Substitutions in a nanobody designed against a DUF1659 protein

The target was the DUF1659 domain-containing protein from Halalkalibacter oceani.

Target sequence: MASKNPSTARLSLLLLEENEFGETSIRRSGYPVKIDAEVDALYDISIALSSLSSAPLVDIHLTEESSLA

Starting nanobody, numbered sequentially along the chain: QVQLQESGGGVVGPGGSLRLACAFSGRTSNIKIAAWFRQTPGEERDFVAAILWSDGLTSYGDFVEGRFTITRDNAKNTVNLQMNFLKPEDTADYYCAASEQLNNRRKSPYWGQGTQVTVSS

All structures and binding effects described here were inferred by computation, not observed in experiments.

The first variant carried L57R in CDR2 and scored below the starting design. It exchanged a hydrophobic side chain for a long, positively charged one. Neither nanobody could be placed reliably on the target, so no contact explained the difference, and the starting sequence remained the working design.

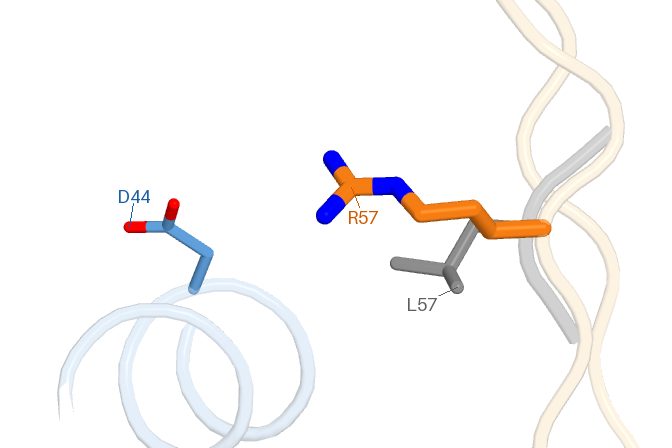
L57R near target Asp44, with the old binder laid onto the new pose, the old side chain gray, the new one orange and the target blue. The close-ups each come from a single predicted structure, whose polar contacts are dashed; some don't hold up in repeat predictions, and the text doesn't count them.

When L57R was combined with P109F in CDR3, predicted affinity decreased. The binding mode was still uncertain. Since the arginine had been unfavorable by itself, little could be concluded about the phenylalanine.

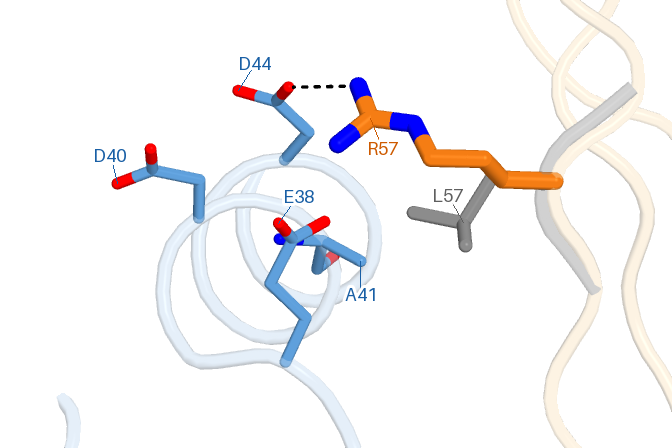
L57R near target Glu38, Asp40, Ala41 and Asp44, with the old binder laid onto the new pose.

D55T in CDR2 together with P109I scored about level with the working design. Removing a negative charge and replacing the rigid proline with a branched side chain did not produce a well-defined complex, and neither substitution was kept.

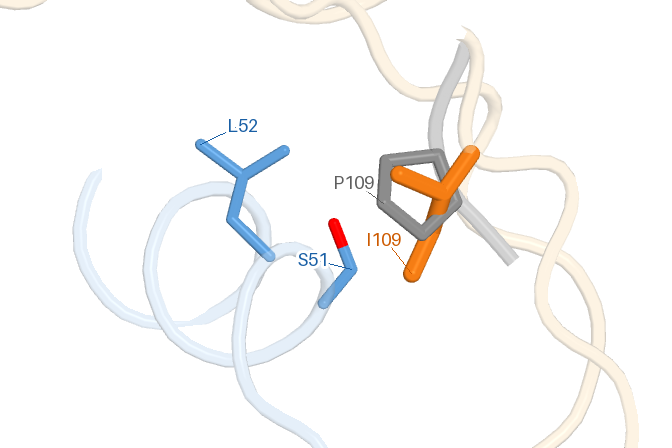
P109I with target Ser51 and Leu52.

K107R in CDR3 left predicted affinity essentially unchanged. Arginine preserves the positive charge while offering more hydrogen-bond donors, but the nanobody's placement remained unresolved and the variant was set aside.

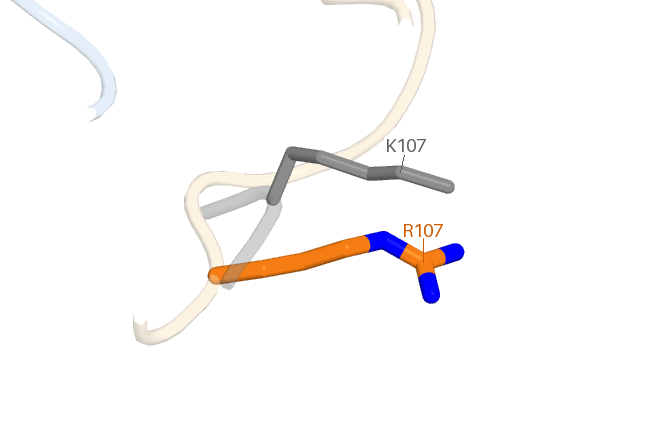
K107R, with no target residue close enough to be drawn.

The next variant joined K32W in CDR1 to N103G and P109A in CDR3, and it scored much like the working design. Even with a large aromatic side chain added and two others trimmed, no dependable binding mode emerged. The starting sequence stayed in place.

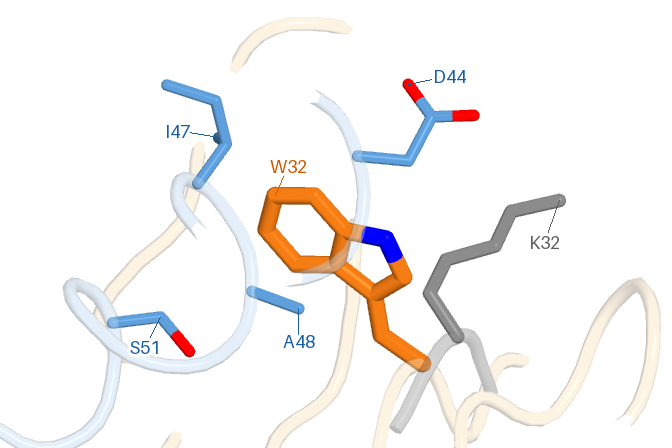
K32W with target Asp44, Ile47, Ala48 and Ser51.

With K32W, K107R and the CDR2 substitution L52M, the modelled interface improved. For the first time the nanobody had a credible position, against a helical stretch of the target. Its Trp32 lay on target Ile47, Ala48 and Ser51, its Met52 rested against Asp44, Ile45 and Ala48, and its Arg107 grazed Ser51. A broad ring and a flexible nonpolar chain plausibly suited this largely hydrophobic surface. Only L52M had not been tried before, but it was never tested alone, so the gain belonged to the combination. This became the working design.

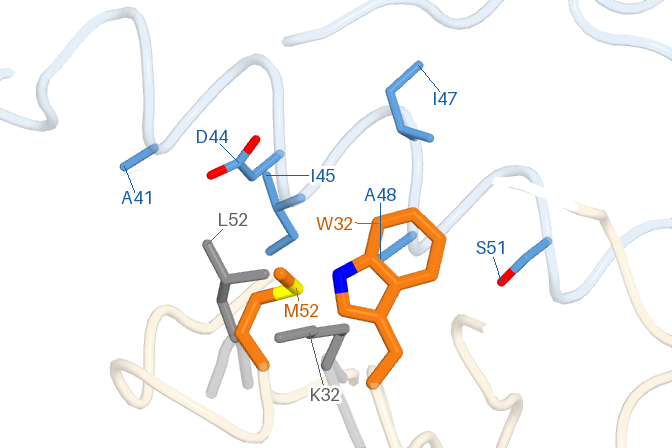
L52M and K32W with target Ala41, Asp44, Ile45, Ile47, Ala48 and Ser51.

I33L in CDR1 produced a large increase in predicted affinity and was carried forward. Leucine touched the same target residues as isoleucine had: Ala48, Leu49 and Leu52. Around it, the nanobody's Trp32 gained contact with target Asp44 and its Leu57 with Lys34, while its Phe47 lost contact with Leu49 and its Ser99 no longer packed against Ser51. Moving the side-chain branch one carbon farther from the backbone may have let the helix seat better, although these modest shifts did not explain the size of the gain.

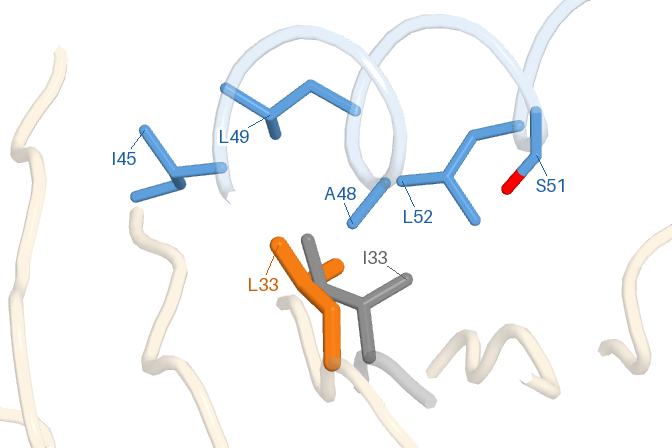
I33L with target Ile45, Ala48, Leu49, Ser51 and Leu52.

A variant with L33V, L57F and the CDR3 substitution S99K scored far below the working design. It had no reliable placement and was discarded. Before the change, the nanobody's Leu33 had covered target Ala48, Leu49 and Leu52, Leu57 had lain against Lys34, Ala41 and Ile45, and Ser99 had formed a hydrogen bond to Ser51. Valine shortened the first side chain, phenylalanine enlarged the second, and lysine put a long, charged group in place of a small hydroxyl. Any of these could have spoiled the fit.

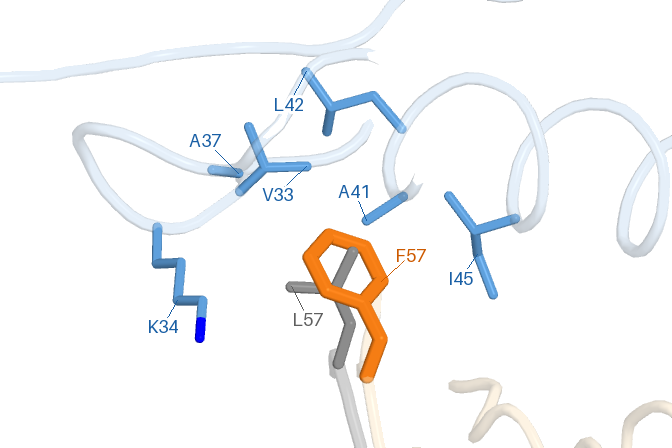
L57F with target Val33, Lys34, Ala37, Ala41, Leu42 and Ile45.

M52K alone was expected to reduce affinity sharply. Methionine had packed against target Asp44, Ile45 and Ala48, whereas lysine left the complex poorly defined. The neighboring aspartate might seem to invite a positive charge, but the rest of this patch is nonpolar, and the cost of burying an amino group probably outweighed any attraction. Methionine was retained.

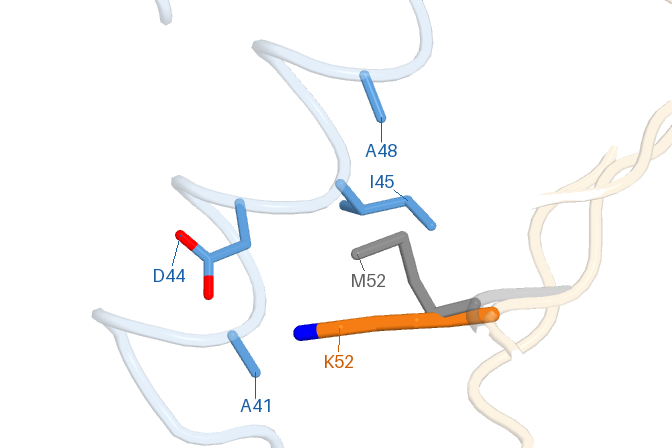
M52K with target Ala41, Asp44, Ile45 and Ala48.

Predicted affinity increased with P109A, which joined the working design. Alanine packed against target Leu52 just as proline had, and the new contacts appeared elsewhere. The nanobody's Leu33 reached target Ile45, Ala97 met target Leu52, and Ser99 made a hydrogen bond to the backbone of Ala48. Removing the proline ring may have allowed CDR3 to settle more closely on the helix. The same substitution had been part of an earlier neutral variant, so its benefit may have depended on an already established interface.

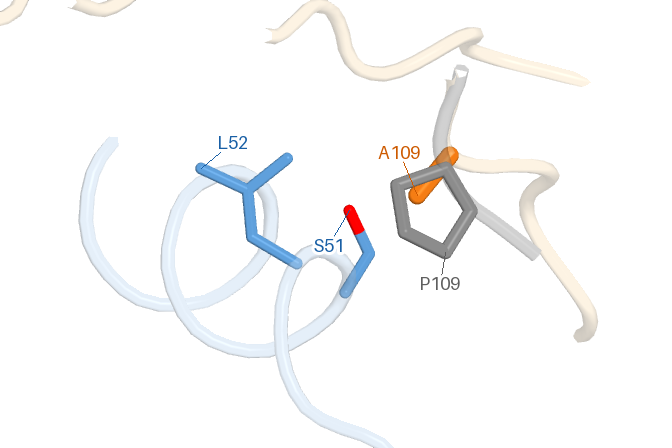
P109A with target Ser51 and Leu52.

The modelled interface deteriorated severely with L57N and S59M in CDR2 plus A98G in CDR3. In the working design, Leu57 packed against target Lys34, Ala41 and Ile45, Ser59 was hydrogen-bonded to the backbone of Pro32, and Ala98 just brushed target Leu52. The variant made the first position polar, removed the hydroxyl from the second and added backbone flexibility at the third. It could no longer be positioned reliably and was dropped, with no way to separate the three effects.

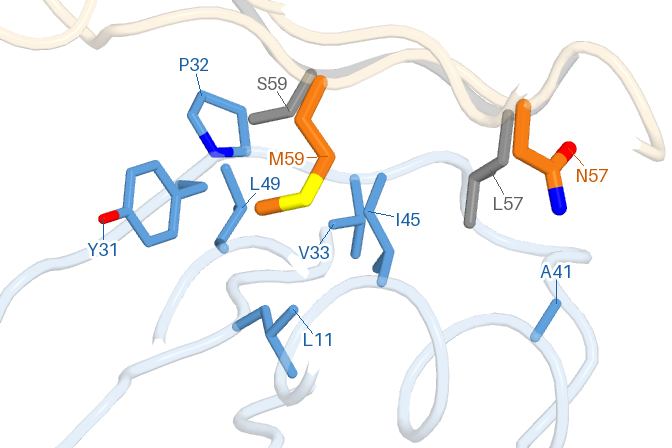
S59M and L57N with target Leu11, Tyr31, Pro32, Val33, Ala41, Ile45 and Leu49.

A35F, in CDR1, scored far below the working design. The alanine had made only glancing contact with target Leu52, and with phenylalanine no convincing complex remained. A light contact need not mean spare room: the ring probably crowded either the target helix or the nanobody's own neighboring side chains. Alanine stayed.

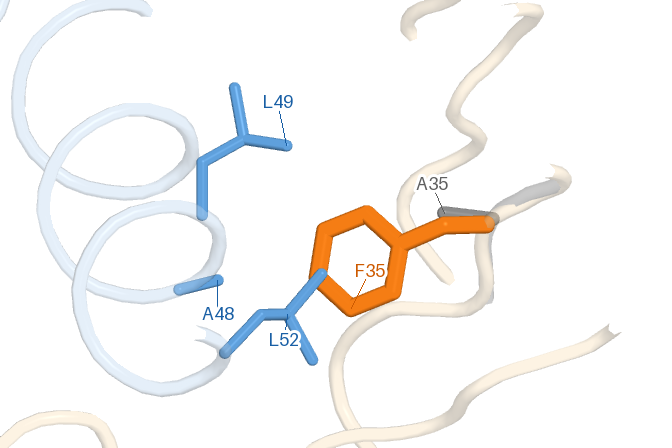
A35F with target Ala48, Leu49 and Leu52, the variant laid onto the earlier design's pose.

D55Q made no appreciable difference to predicted affinity. Aspartate had skimmed target Ala41, and the longer, neutral glutamine skimmed both Ala41 and Asp44, while the nanobody's Leu57 picked up Leu42. Removing a negative charge near Asp44 was chemically reasonable, but these contacts were perhaps too light to matter. The substitution was not adopted on its own.

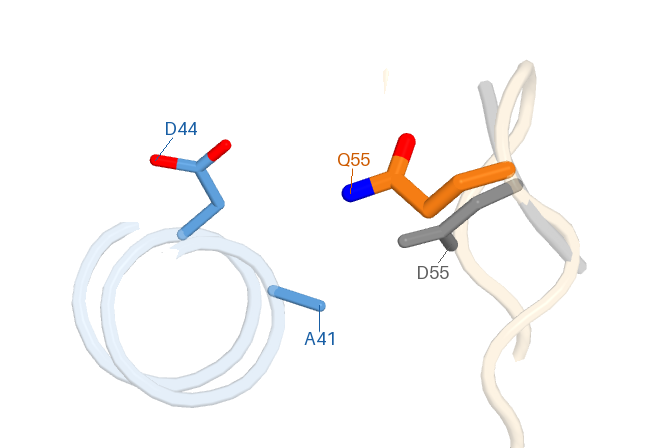
D55Q with target Ala41 and Asp44.

M52L paired with D55Q was expected to enhance affinity, and both entered the working design. The restored leucine at nanobody position 52 kept methionine's contacts with target Asp44 and Ile45 but exchanged Ala48 for Ala41. Gln55 now packed against Ala41, where aspartate had only grazed it, and Leu57 extended to Ala37 and Leu42. Ser99 packed against Ala48 but lost its hydrogen bond to that residue's backbone. Because D55Q alone had been neutral, the leucine probably made the difference, possibly in cooperation with the glutamine. Methionine had therefore not been essential to the interface that first appeared with it.

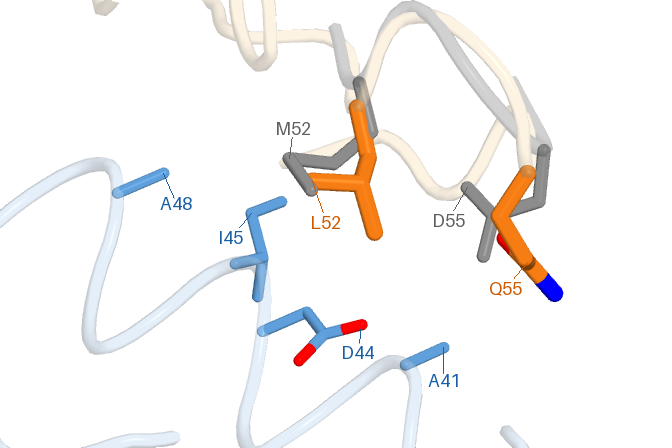
M52L and D55Q with target Ala41, Asp44, Ile45 and Ala48.

With E100L in CDR3, the modelled interface neither improved nor deteriorated. Neither glutamate nor leucine made lasting contact with the target, so the added hydrophobic surface apparently had nothing to pack against. It was not kept.

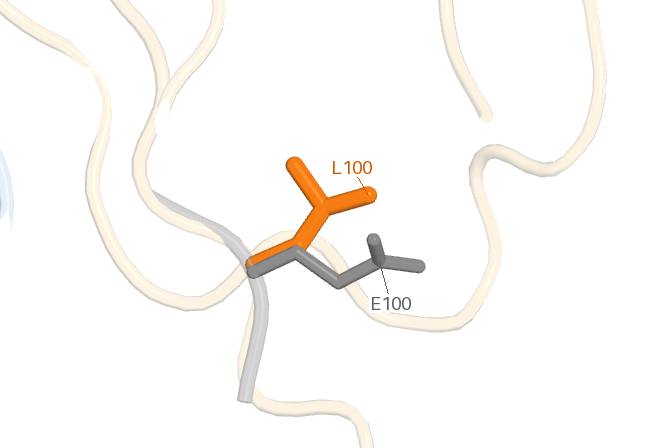
E100L, with no target residue close enough to be drawn.

Q101R and L102P, next along CDR3, together scored about the same as the working design. Neither position engaged the target consistently before or after. The nanobody's Arg107 lost its contact with target Ile47 at no evident cost, and the working design was left as it was.

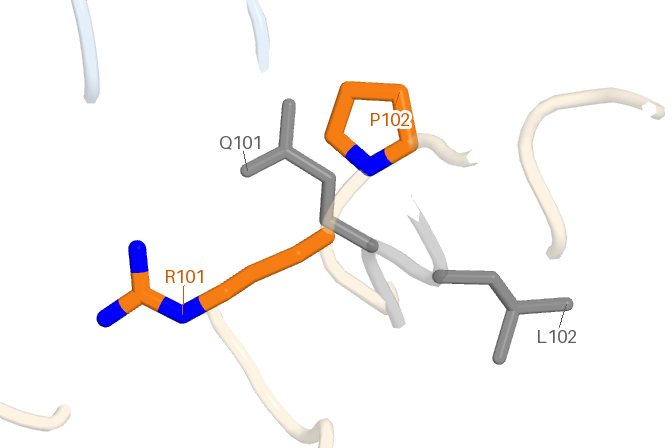
Q101R and L102P, with no target residue close enough to be drawn.

Combining Q101R and L102P with N103G also left predicted affinity about where it was. All three positions lacked persistent target contacts, and Arg107 again parted from target Ile47. This stretch of the loop seemed to tolerate changes in charge and flexibility because it lay outside the interface. These substitutions were not retained.

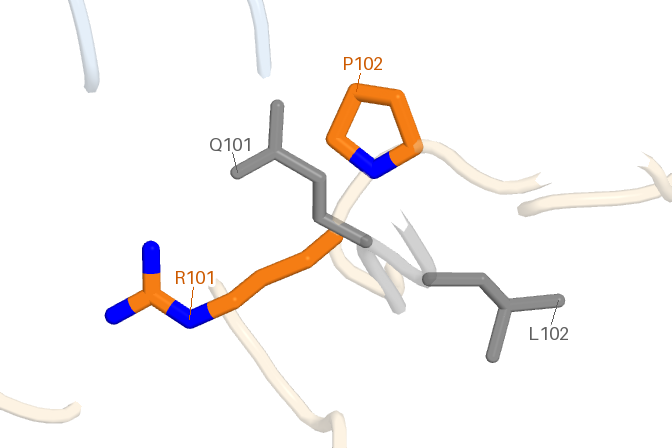
Q101R and L102P, with no target residue near enough to appear.

The best design overall carried K32W, I33L, D55Q, K107R and P109A, with position 52 back at its original leucine. It scored far above the starting nanobody and had a confidently predicted interface.

Final sequence: QVQLQESGGGVVGPGGSLRLACAFSGRTSNIWLAAWFRQTPGEERDFVAAILWSQGLTSYGDFVEGRFTITRDNAKNTVNLQMNFLKPEDTADYYCAASEQLNNRRRSAYWGQGTQVTVSS

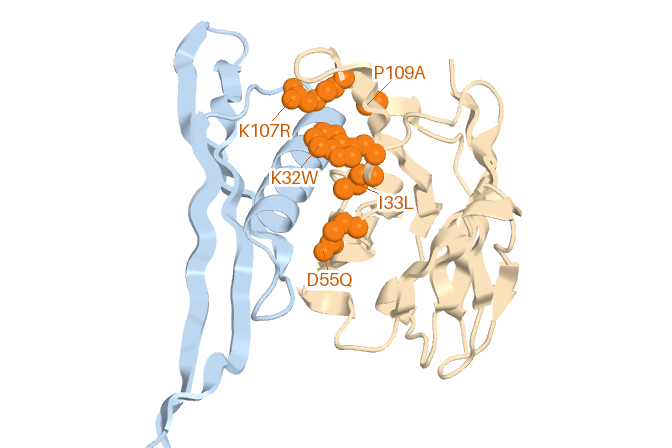
The final complex, with the target pale blue, the nanobody pale orange and the side chains that differ from the start as orange spheres.

The predictions favored a binder that covers the target's helical surface from Ala41 to Leu52 with well-fitted, mostly nonpolar side chains. In the nanobody, Trp32 spread over target Asp44, Ile47 and Ala48, and Leu33, much preferred to isoleucine, fitted against Ile45, Ala48 and Leu49. Position 52 favored an uncharged hydrophobic residue against Ala41, Asp44 and Ile45, while Leu57 bridged the helix and the loop residues Lys34 and Ala37. The target's Leu52 was met by the nanobody's Phe37, Ala97 and Ala109, with alanine preferred to proline at 109.

Polar contacts completed the modelled interface. The nanobody's Ser59 and Ser99 formed hydrogen bonds to the target's Pro32 backbone and Ser51, respectively, while Gln55 lay on Ala41 and Arg107 on Ile47 and Ser51. From the framework, Glu44 and Asp62 made salt bridges to target Arg27 and Arg10, and Phe47 packed on Tyr31, although these three were never varied.

The predictions argued against lysine at nanobody position 52 and a bulky ring at 35. They also favored keeping Leu57 and the two serines, though most of that evidence came from combined substitutions. The changes tried at positions 100 to 103, which made no steady contact with the target, offered no predicted gain.